# Designing a minibinder against C2-DOMAIN ABA-RELATED 2

The target, from the *Cryptomeria japonica* protein C2-DOMAIN ABA-RELATED 2: MAAAAAAILKLHISKGTDLAVRDMWTSDPYVVVRLGHQKVKTRVVKNNLNPVWDEDLTLFVPHSEPLVLKLEVFDKDRMSKDDQMGNGEVDLGDLASAARMLKTSPAQSLAMKNKEGSPCIKCVDGHMVQQVFLDLQNVESGQLELHIKWVDFTH

The starting minibinder, 78 residues long: QYTLESIREAAKNKKFKLLRRFIKFNASLSPKNKEILKEFLEDVEDDEDEDEENFSNSEEDEKLTISFFRLIRPKLAQ

Here is the predicted structure of the unmutated complex.
């Protein structure tokens, strides 16, 4: 049975902080985000280890589970091999559950708020939004800041 | 006001990357979707300019994409 995607994720990729340098060169970082077979990326910020992208990316919510965002930070001049400036994942399970509950039972969405690893999920203008500070893995340093907004098309 | 015809015309313009991605995404979900979206796919399958600086999704592109969804969903859900 075929179905159209009924929601999107609006990712606001705010900035990176203290990104790692691998070989003493300044870096030209950009972020690649994957969800299932989808891939989106930010623009490149040249010569900056504390880049500010403030860029909106859009992904379509698939029907398959689980929903896990995979993020990688790359150096534009170092993409060919082990030039990644770190990576991480964001499990969207709590955001998806909050979005579903908001749609069916708005009063109960207040009760979901504050749990294990997701204290920053809140309702903004009728959409569930998650703020994420992602410590990059497989590198000596670096953090990404992003917001994830679940936008349902059902109107 | 958008119609499927106006959206198909817009999809020919490669600057509407979100709309073009959405068409391809929905077509990939099933053979039925691919058949229903066949005419749209003819206009978007040649996206090979990955070398251009990434386009941020514009508000216009997003509005077109949402409008497309609302117009095509009844055809896909039957």
């Amino acid at each position: 049975m075929a179905a159209a995607a009924a929601a999107i994720l609006k990712l606001h990729i705010s900035k990176g902080t203290d990104l790692a340098v691998r070989d003493m060169w300044t870096s030209d970082p950009y972020v690649v985000v994957r969800l299932g077979h989808q891939k989106v990326k930010t623009r490149v910020v040249k010569n900056n280890l504390n880049p500010v992208w403030d860029e909106d990316l859009t992904l379509f919510v698939p029907h398959s589970e689980p929903l896990v965002l995979k993020l990688e930070v790359f150096d534009k001049d170092r993409m060919s091999k082990d030039d990644q400036m770190g990576n991480g994942e964001v499990d969207l399970g709590d955001l998806a559950s909050a979005a579903r509950m908001l749609k069916t039972s708005p009063a109960q969405s207040l009760a979901m708020k504050n749990k294990e690893g997701s204290p920053c999920i809140k309702c903004v203008d009728g959409h569930m939004v998650q703020q994420v500070f992602l410590d990059l893995q497989n590198v000596e340093s670096g953090q990404l800041e992003l917001h994830i907004k679940w936008v349902d098309f059902t109107h | 006001q958008y119609t499927l015809e106006s959206i198909r015309e817009a999809a020919k313009n490669k600057k509407f990357k979100l709309l073009r991605r959405f068409i391809k995404f929905n077509a990939s979900l099933s053979p039925k979707n691919k058949e229903i979206l066949k005419e749209f796919l003819e206009d978007v399958e040649d996206d090979e300019d990955e070398d251009e600086e990434n386009f941020s999704n514009s508000e216009e592109d997003e509005k077109l994409t949402i409008s497309f969804f609302r117009l095509i969903r009844p055809k896909l859900a039957q």

The binder's second helix lies against target T58, F60 and P62 and the target's alanine-rich N-terminal stretch. Its fourth helix meets the same stretch and target F153, while binder E62 forms a salt bridge with target K10.

All structures and effects here come from a computational model's assessment of the interface, not from measurement. Each variant makes one replacement in the running best, initially the starting design, and is compared with it.

## 1. R21→L

Binder R21, in helix 2, hydrogen-bonds to the backbone of target T58 and rests against F60. What does leucine do here?

The variant comes out far behind in the prediction, and the model cannot place it reliably. Leucine's side chain cannot donate a hydrogen bond, which may account for the loss.

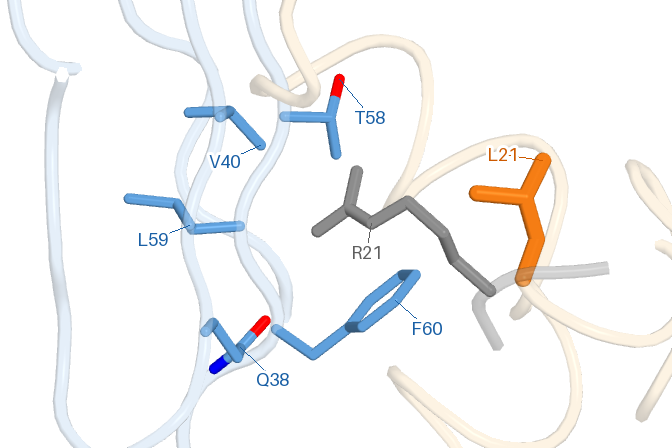
R21→L laid onto the earlier pose, with the old side chain gray, the new one orange, and target T58, F60 and their neighbours blue. Here and below, any dashes link polar atoms that lie close in one sampled model; the text counts only contacts that most of the models share.

## 2. R21→Y

Can tyrosine, with a ring and a hydroxyl, take over R21's contacts with target T58 and F60?

The predicted effect is strongly negative, again without a dependable binding arrangement. The rigid ring probably cannot put a donor where arginine's flexible chain does.

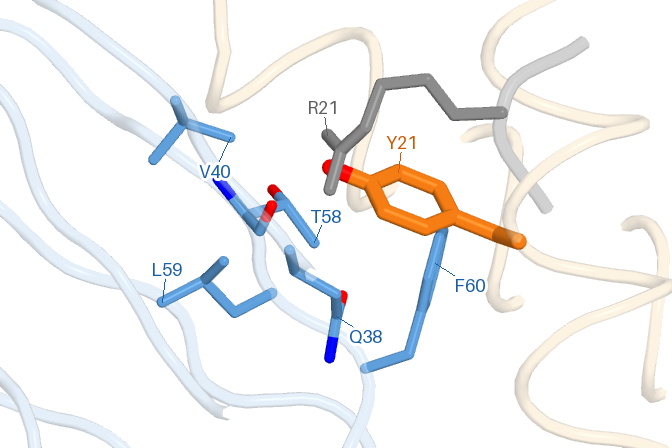
R21→Y laid onto the earlier pose, beside target T58, L59 and F60.

## 3. S30→D

Binder S30 sits in a loop and only grazes target A2. How does aspartate fare?

It comes out ahead in the prediction, and S30→D is carried forward. D30 lies more fully against A2, while binder F22 gains contact with target A5 and binder F25 with target V61, although binder I66 leaves target F153. A better seating of helix 2 may explain the gain.

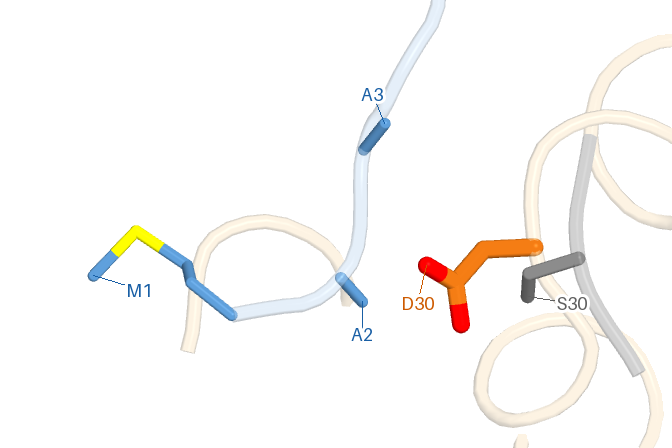
S30→D beside target M1, A2 and A3.

## 4. F25→L

Binder F25, in helix 2, nestles among target A5, Q38, F60, V61 and P62. What happens when it becomes leucine?

The predicted effect is negative. L25 keeps Q38 and F60 but lets go of A5, V61 and P62. Leucine is hydrophobic too, yet seems too small to span the patch that the ring covers.

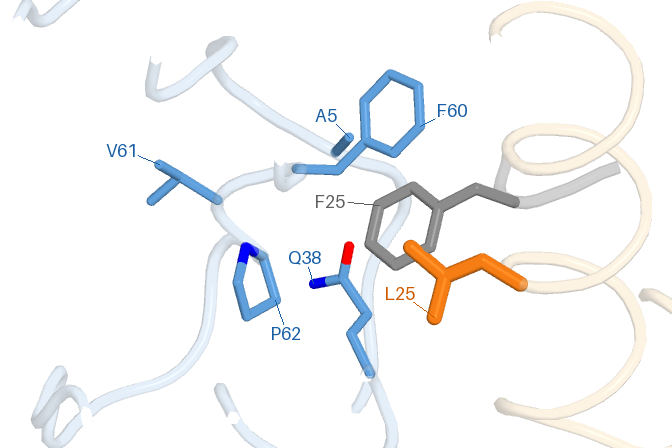
F25→L among target A5, Q38, F60, V61 and P62.

## 5. F25→S

Suppose a small, polar serine replaces the F25 ring on the patch around target F60 and P62. What follows?

This variant falls far behind in the prediction, and its position on the target is uncertain. Serine presumably leaves the largely nonpolar patch uncovered.

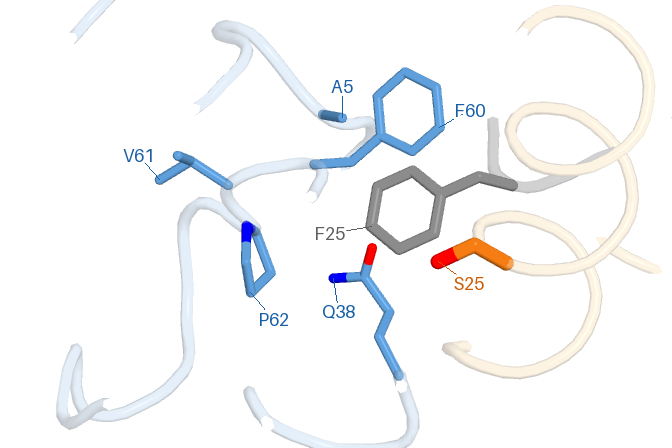
F25→S with target Q38, F60 and P62.

## 6. N54→E

Binder N54, in a loop, brushes target K41 and E55. What is the effect of glutamate?

The predicted effect is positive, so N54→E joins S30→D in the running best. E54 only skims K41, and binder I66 regains target F153. Attraction to the positive charges of target K41 and nearby R43 is plausible, though no salt bridge appears.

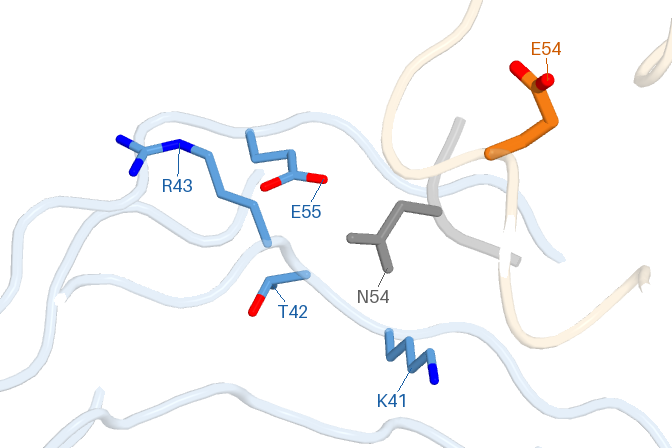
N54→E near target K41, R43 and E55.

## 7. R21→Q

Binder R21 still bonds to the target's T58 backbone and leans on F60. How does glutamine, another flexible donor, compare?

It comes out far behind in the prediction. Q21 retains the F60 contact but makes no bond to T58. Together with leucine and tyrosine, this suggests that the position depends on arginine's long-reaching hydrogen bond, and perhaps its charge.

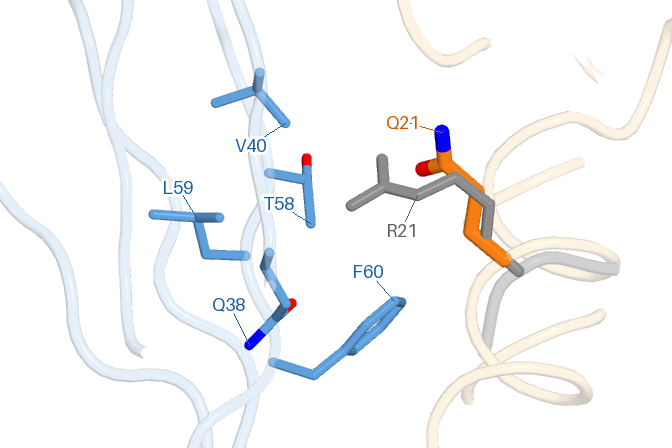
R21→Q beside target T58, L59 and F60.

## 8. L76→I

Binder L76, in helix 4, sits against target A4. Does switching to its isomer isoleucine matter?

The predicted effect is large and negative. I76 still meets A4, while binder F25 loses target V61. Branching next to the backbone might disturb the helix, but the contacts alone do not explain so large a drop.

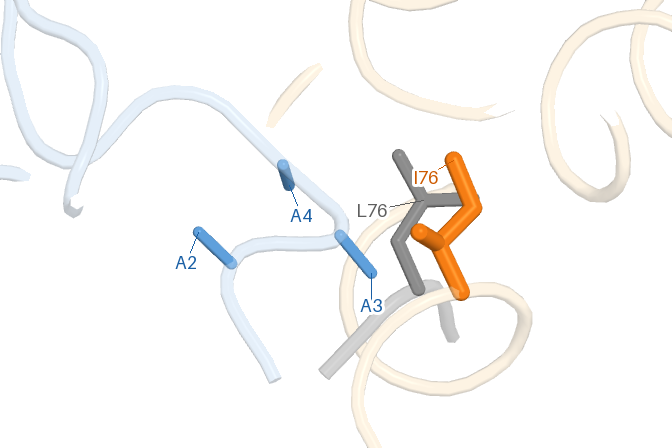
L76→I beside target A2, A3 and A4.

## 9. L29→V

Binder L29, at the end of helix 2, contacts target A4, A5 and P62. Where does valine leave the design?

It lands far behind in the prediction. V29 merely grazes target A3, binder N33 loses its hydrogen bond to the A3 backbone, and binder F25 parts from target V61. Valine is probably too short to bridge the target's N-terminal stretch and P62.

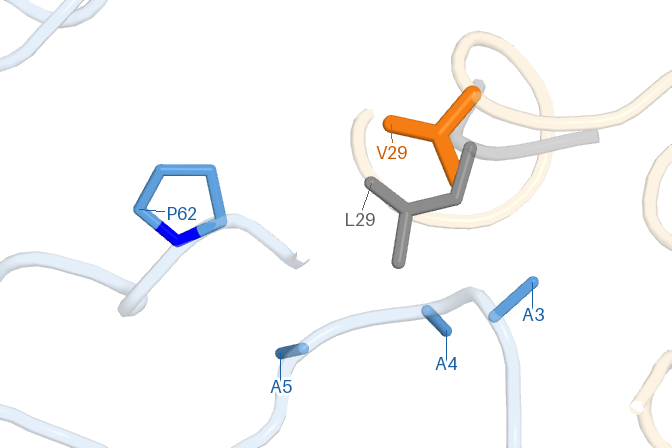
L29→V with target A3, A4, A5 and P62.

## 10. N26→M

Binder N26, in helix 2, hydrogen-bonds to the backbone of target A5. What comes of putting methionine beside these alanines?

The variant comes out behind in the prediction. M26 presses against A5 without the bond, and other contacts are both gained and lost. Nonpolar contact apparently does not make up for leaving a target backbone group without its partner.

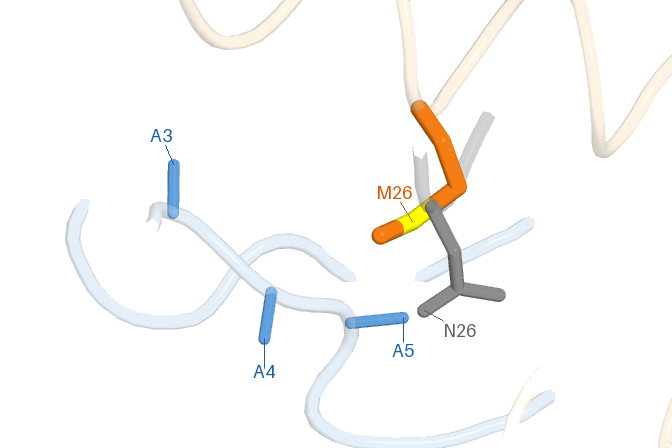
N26→M beside target A3, A4 and A5.

## 11. F25→A

Alanine favors helices. How does it do in place of F25, whose ring touches target A5, Q38 and F60 through P62?

The predicted effect is strongly negative, and no reliable placement emerges. Since alanine shares serine's fate, missing bulk is a likelier cause than polarity.

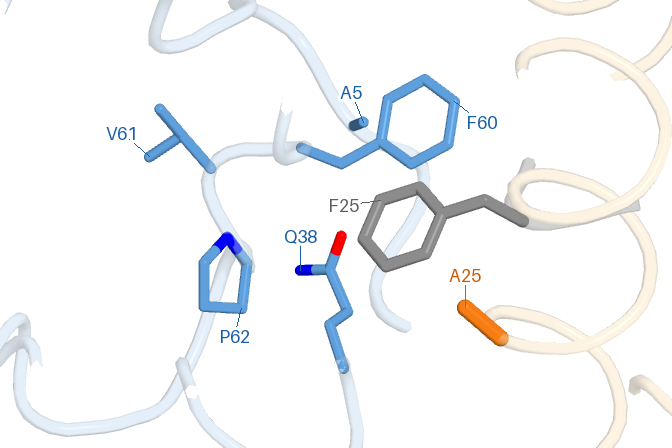
F25→A with target A5, F60 and P62.

## 12. F25→V

What if branched, hydrophobic valine takes F25's place against the same target patch around F60?

Valine finishes far behind in the prediction. Of the ring's partners, V25 reaches only Q38, and a new contact between binder T65 and target F60 evidently does not compensate. Leucine's milder loss fits a need for size and reach here.

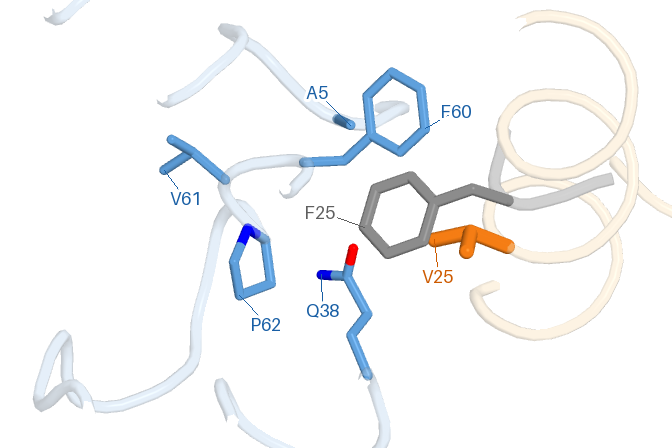
F25→V with target Q38, F60 and V61.

## 13. L29→K

Binder L29 lies between target A4, A5 and P62. How does a longer, charged lysine fare there?

The predicted effect is heavily negative. K29 gives up those partners and just brushes target H63. As with valine, binder N33 and F25 lose target A3 and V61, respectively. This spot seems to need nonpolar bulk as well as length.

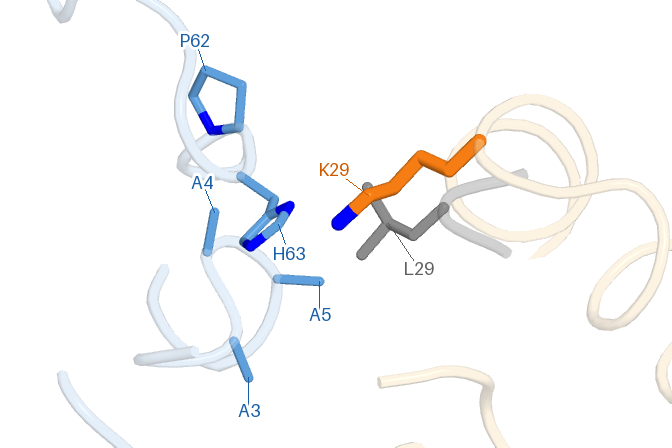
L29→K near target A4, A5, P62 and H63.

## 14. N26→I

What happens if isoleucine replaces N26, the binder's hydrogen-bond partner for the target's A5 backbone?

The predicted effect is negative. I26 makes only faint contact with A5, and binder F25 loses target V61. Both isoleucine and methionine remove the hydrogen bond, making that the likely shared cause.

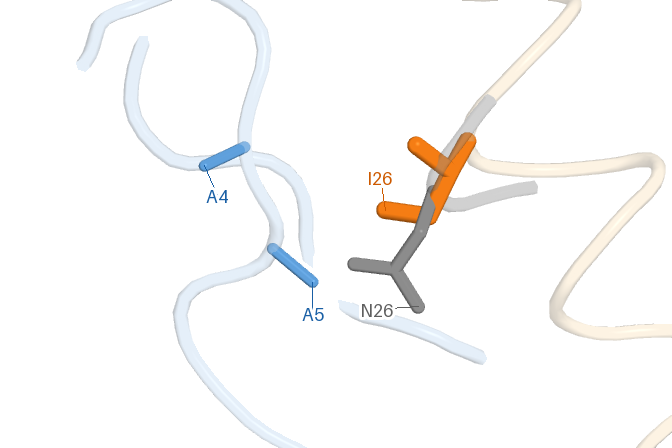
N26→I beside target A4 and A5.

## 15. F69→R

Binder F69, in helix 4, lies across target A5, A7, I8 and F153. What does arginine change?

It comes out behind in the prediction. R69 keeps F153 and hydrogen-bonds to the A5 backbone, but no longer covers A7 or I8. The new bond probably offers less than an aromatic ring does on this hydrophobic surface.

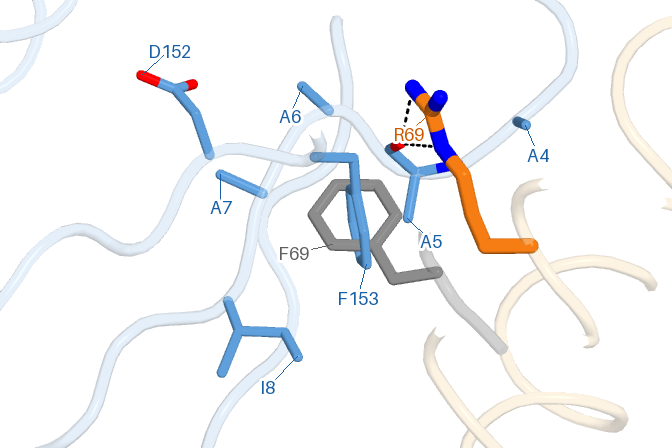
F69→R among target A5, A7, I8 and F153.

## 16. K32→V

Binder K32, in helix 3, has no consistent contact with the target. What is the effect of valine?

The variant ends up far behind in the prediction. V32 likewise has no lasting partner, yet binder F25 loses target V61 and binder L76 loses target A4. Direct contacts do not explain this; valine, a poorer helix former, may alter the binder's own shape.

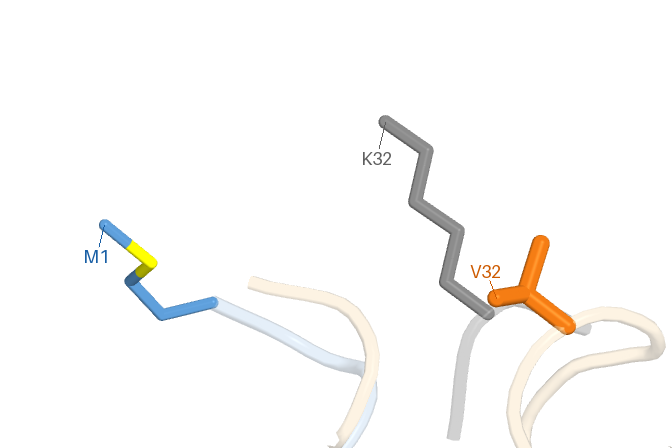
K32→V with target M1.

## 17. R73→K

Binder R73, in helix 4, sits near target K103, another positive charge. How does lysine compare?

The predicted effect is positive, and R73→K enters the running best. K73 remains near K103 but adds a salt bridge to target D152 and a hydrogen bond to the target's F153 backbone. With the charge unchanged, the gain likely comes from how lysine's compact tip fits these partners.

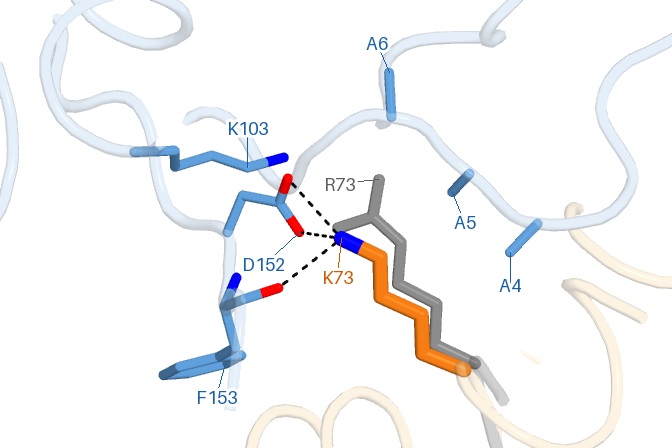
R73→K with target K103, D152 and F153.

## 18. F22→L

Binder F22, in helix 2, touches target A5, I8 and F60. What results from replacing it with leucine?

The variant comes out behind in the prediction. L22 holds only F60, and binder L29 slips away from target A5 and P62. As at position 25, the larger ring appears to link target segments that leucine cannot span.

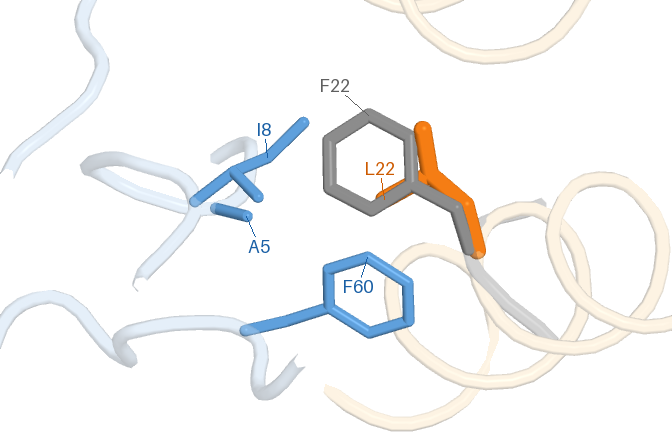
F22→L among target A5, I8 and F60.

## What this target wants from a binder

The overall best carries S30→D, N54→E and R73→K. It comes out far ahead of the starting design in the prediction, with a confidently modelled interface.

Its sequence: QYTLESIREAAKNKKFKLLRRFIKFNASLDPKNKEILKEFLEDVEDDEDEDEEEFSNSEEDEKLTISFFRLIKPKLAQ

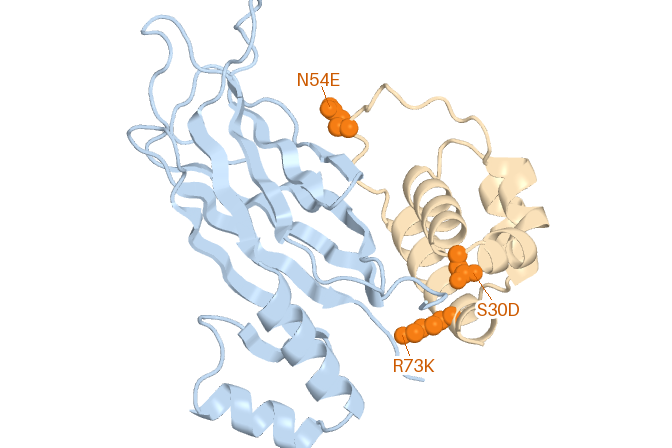
The final complex, with the target pale blue, the binder pale orange, and the side chains of D30, E54 and K73 as orange spheres.

The predictions favor a broad hydrophobic centre: binder F22 and F25 around target F60, binder F69 across target I8 and F153, and leucines at binder positions 29 and 76 against the target's N-terminal alanines. Beside it, they favor side chains that hydrogen-bond to the target's backbone, notably binder R21 to T58 and binder N26 to A5.

The predicted gains lie at the edges, with acidic residues at binder loop positions 30 and 54 and a lysine at 73 that reaches target D152.

The predictions disfavor shrinking the rings at 22 and 25, putting positive charge at 29 or 69, and giving up the backbone bonds at 21 and 26. They also disfavor valine or isoleucine at every helical position tried, even position 32, which has no steady hold on the target.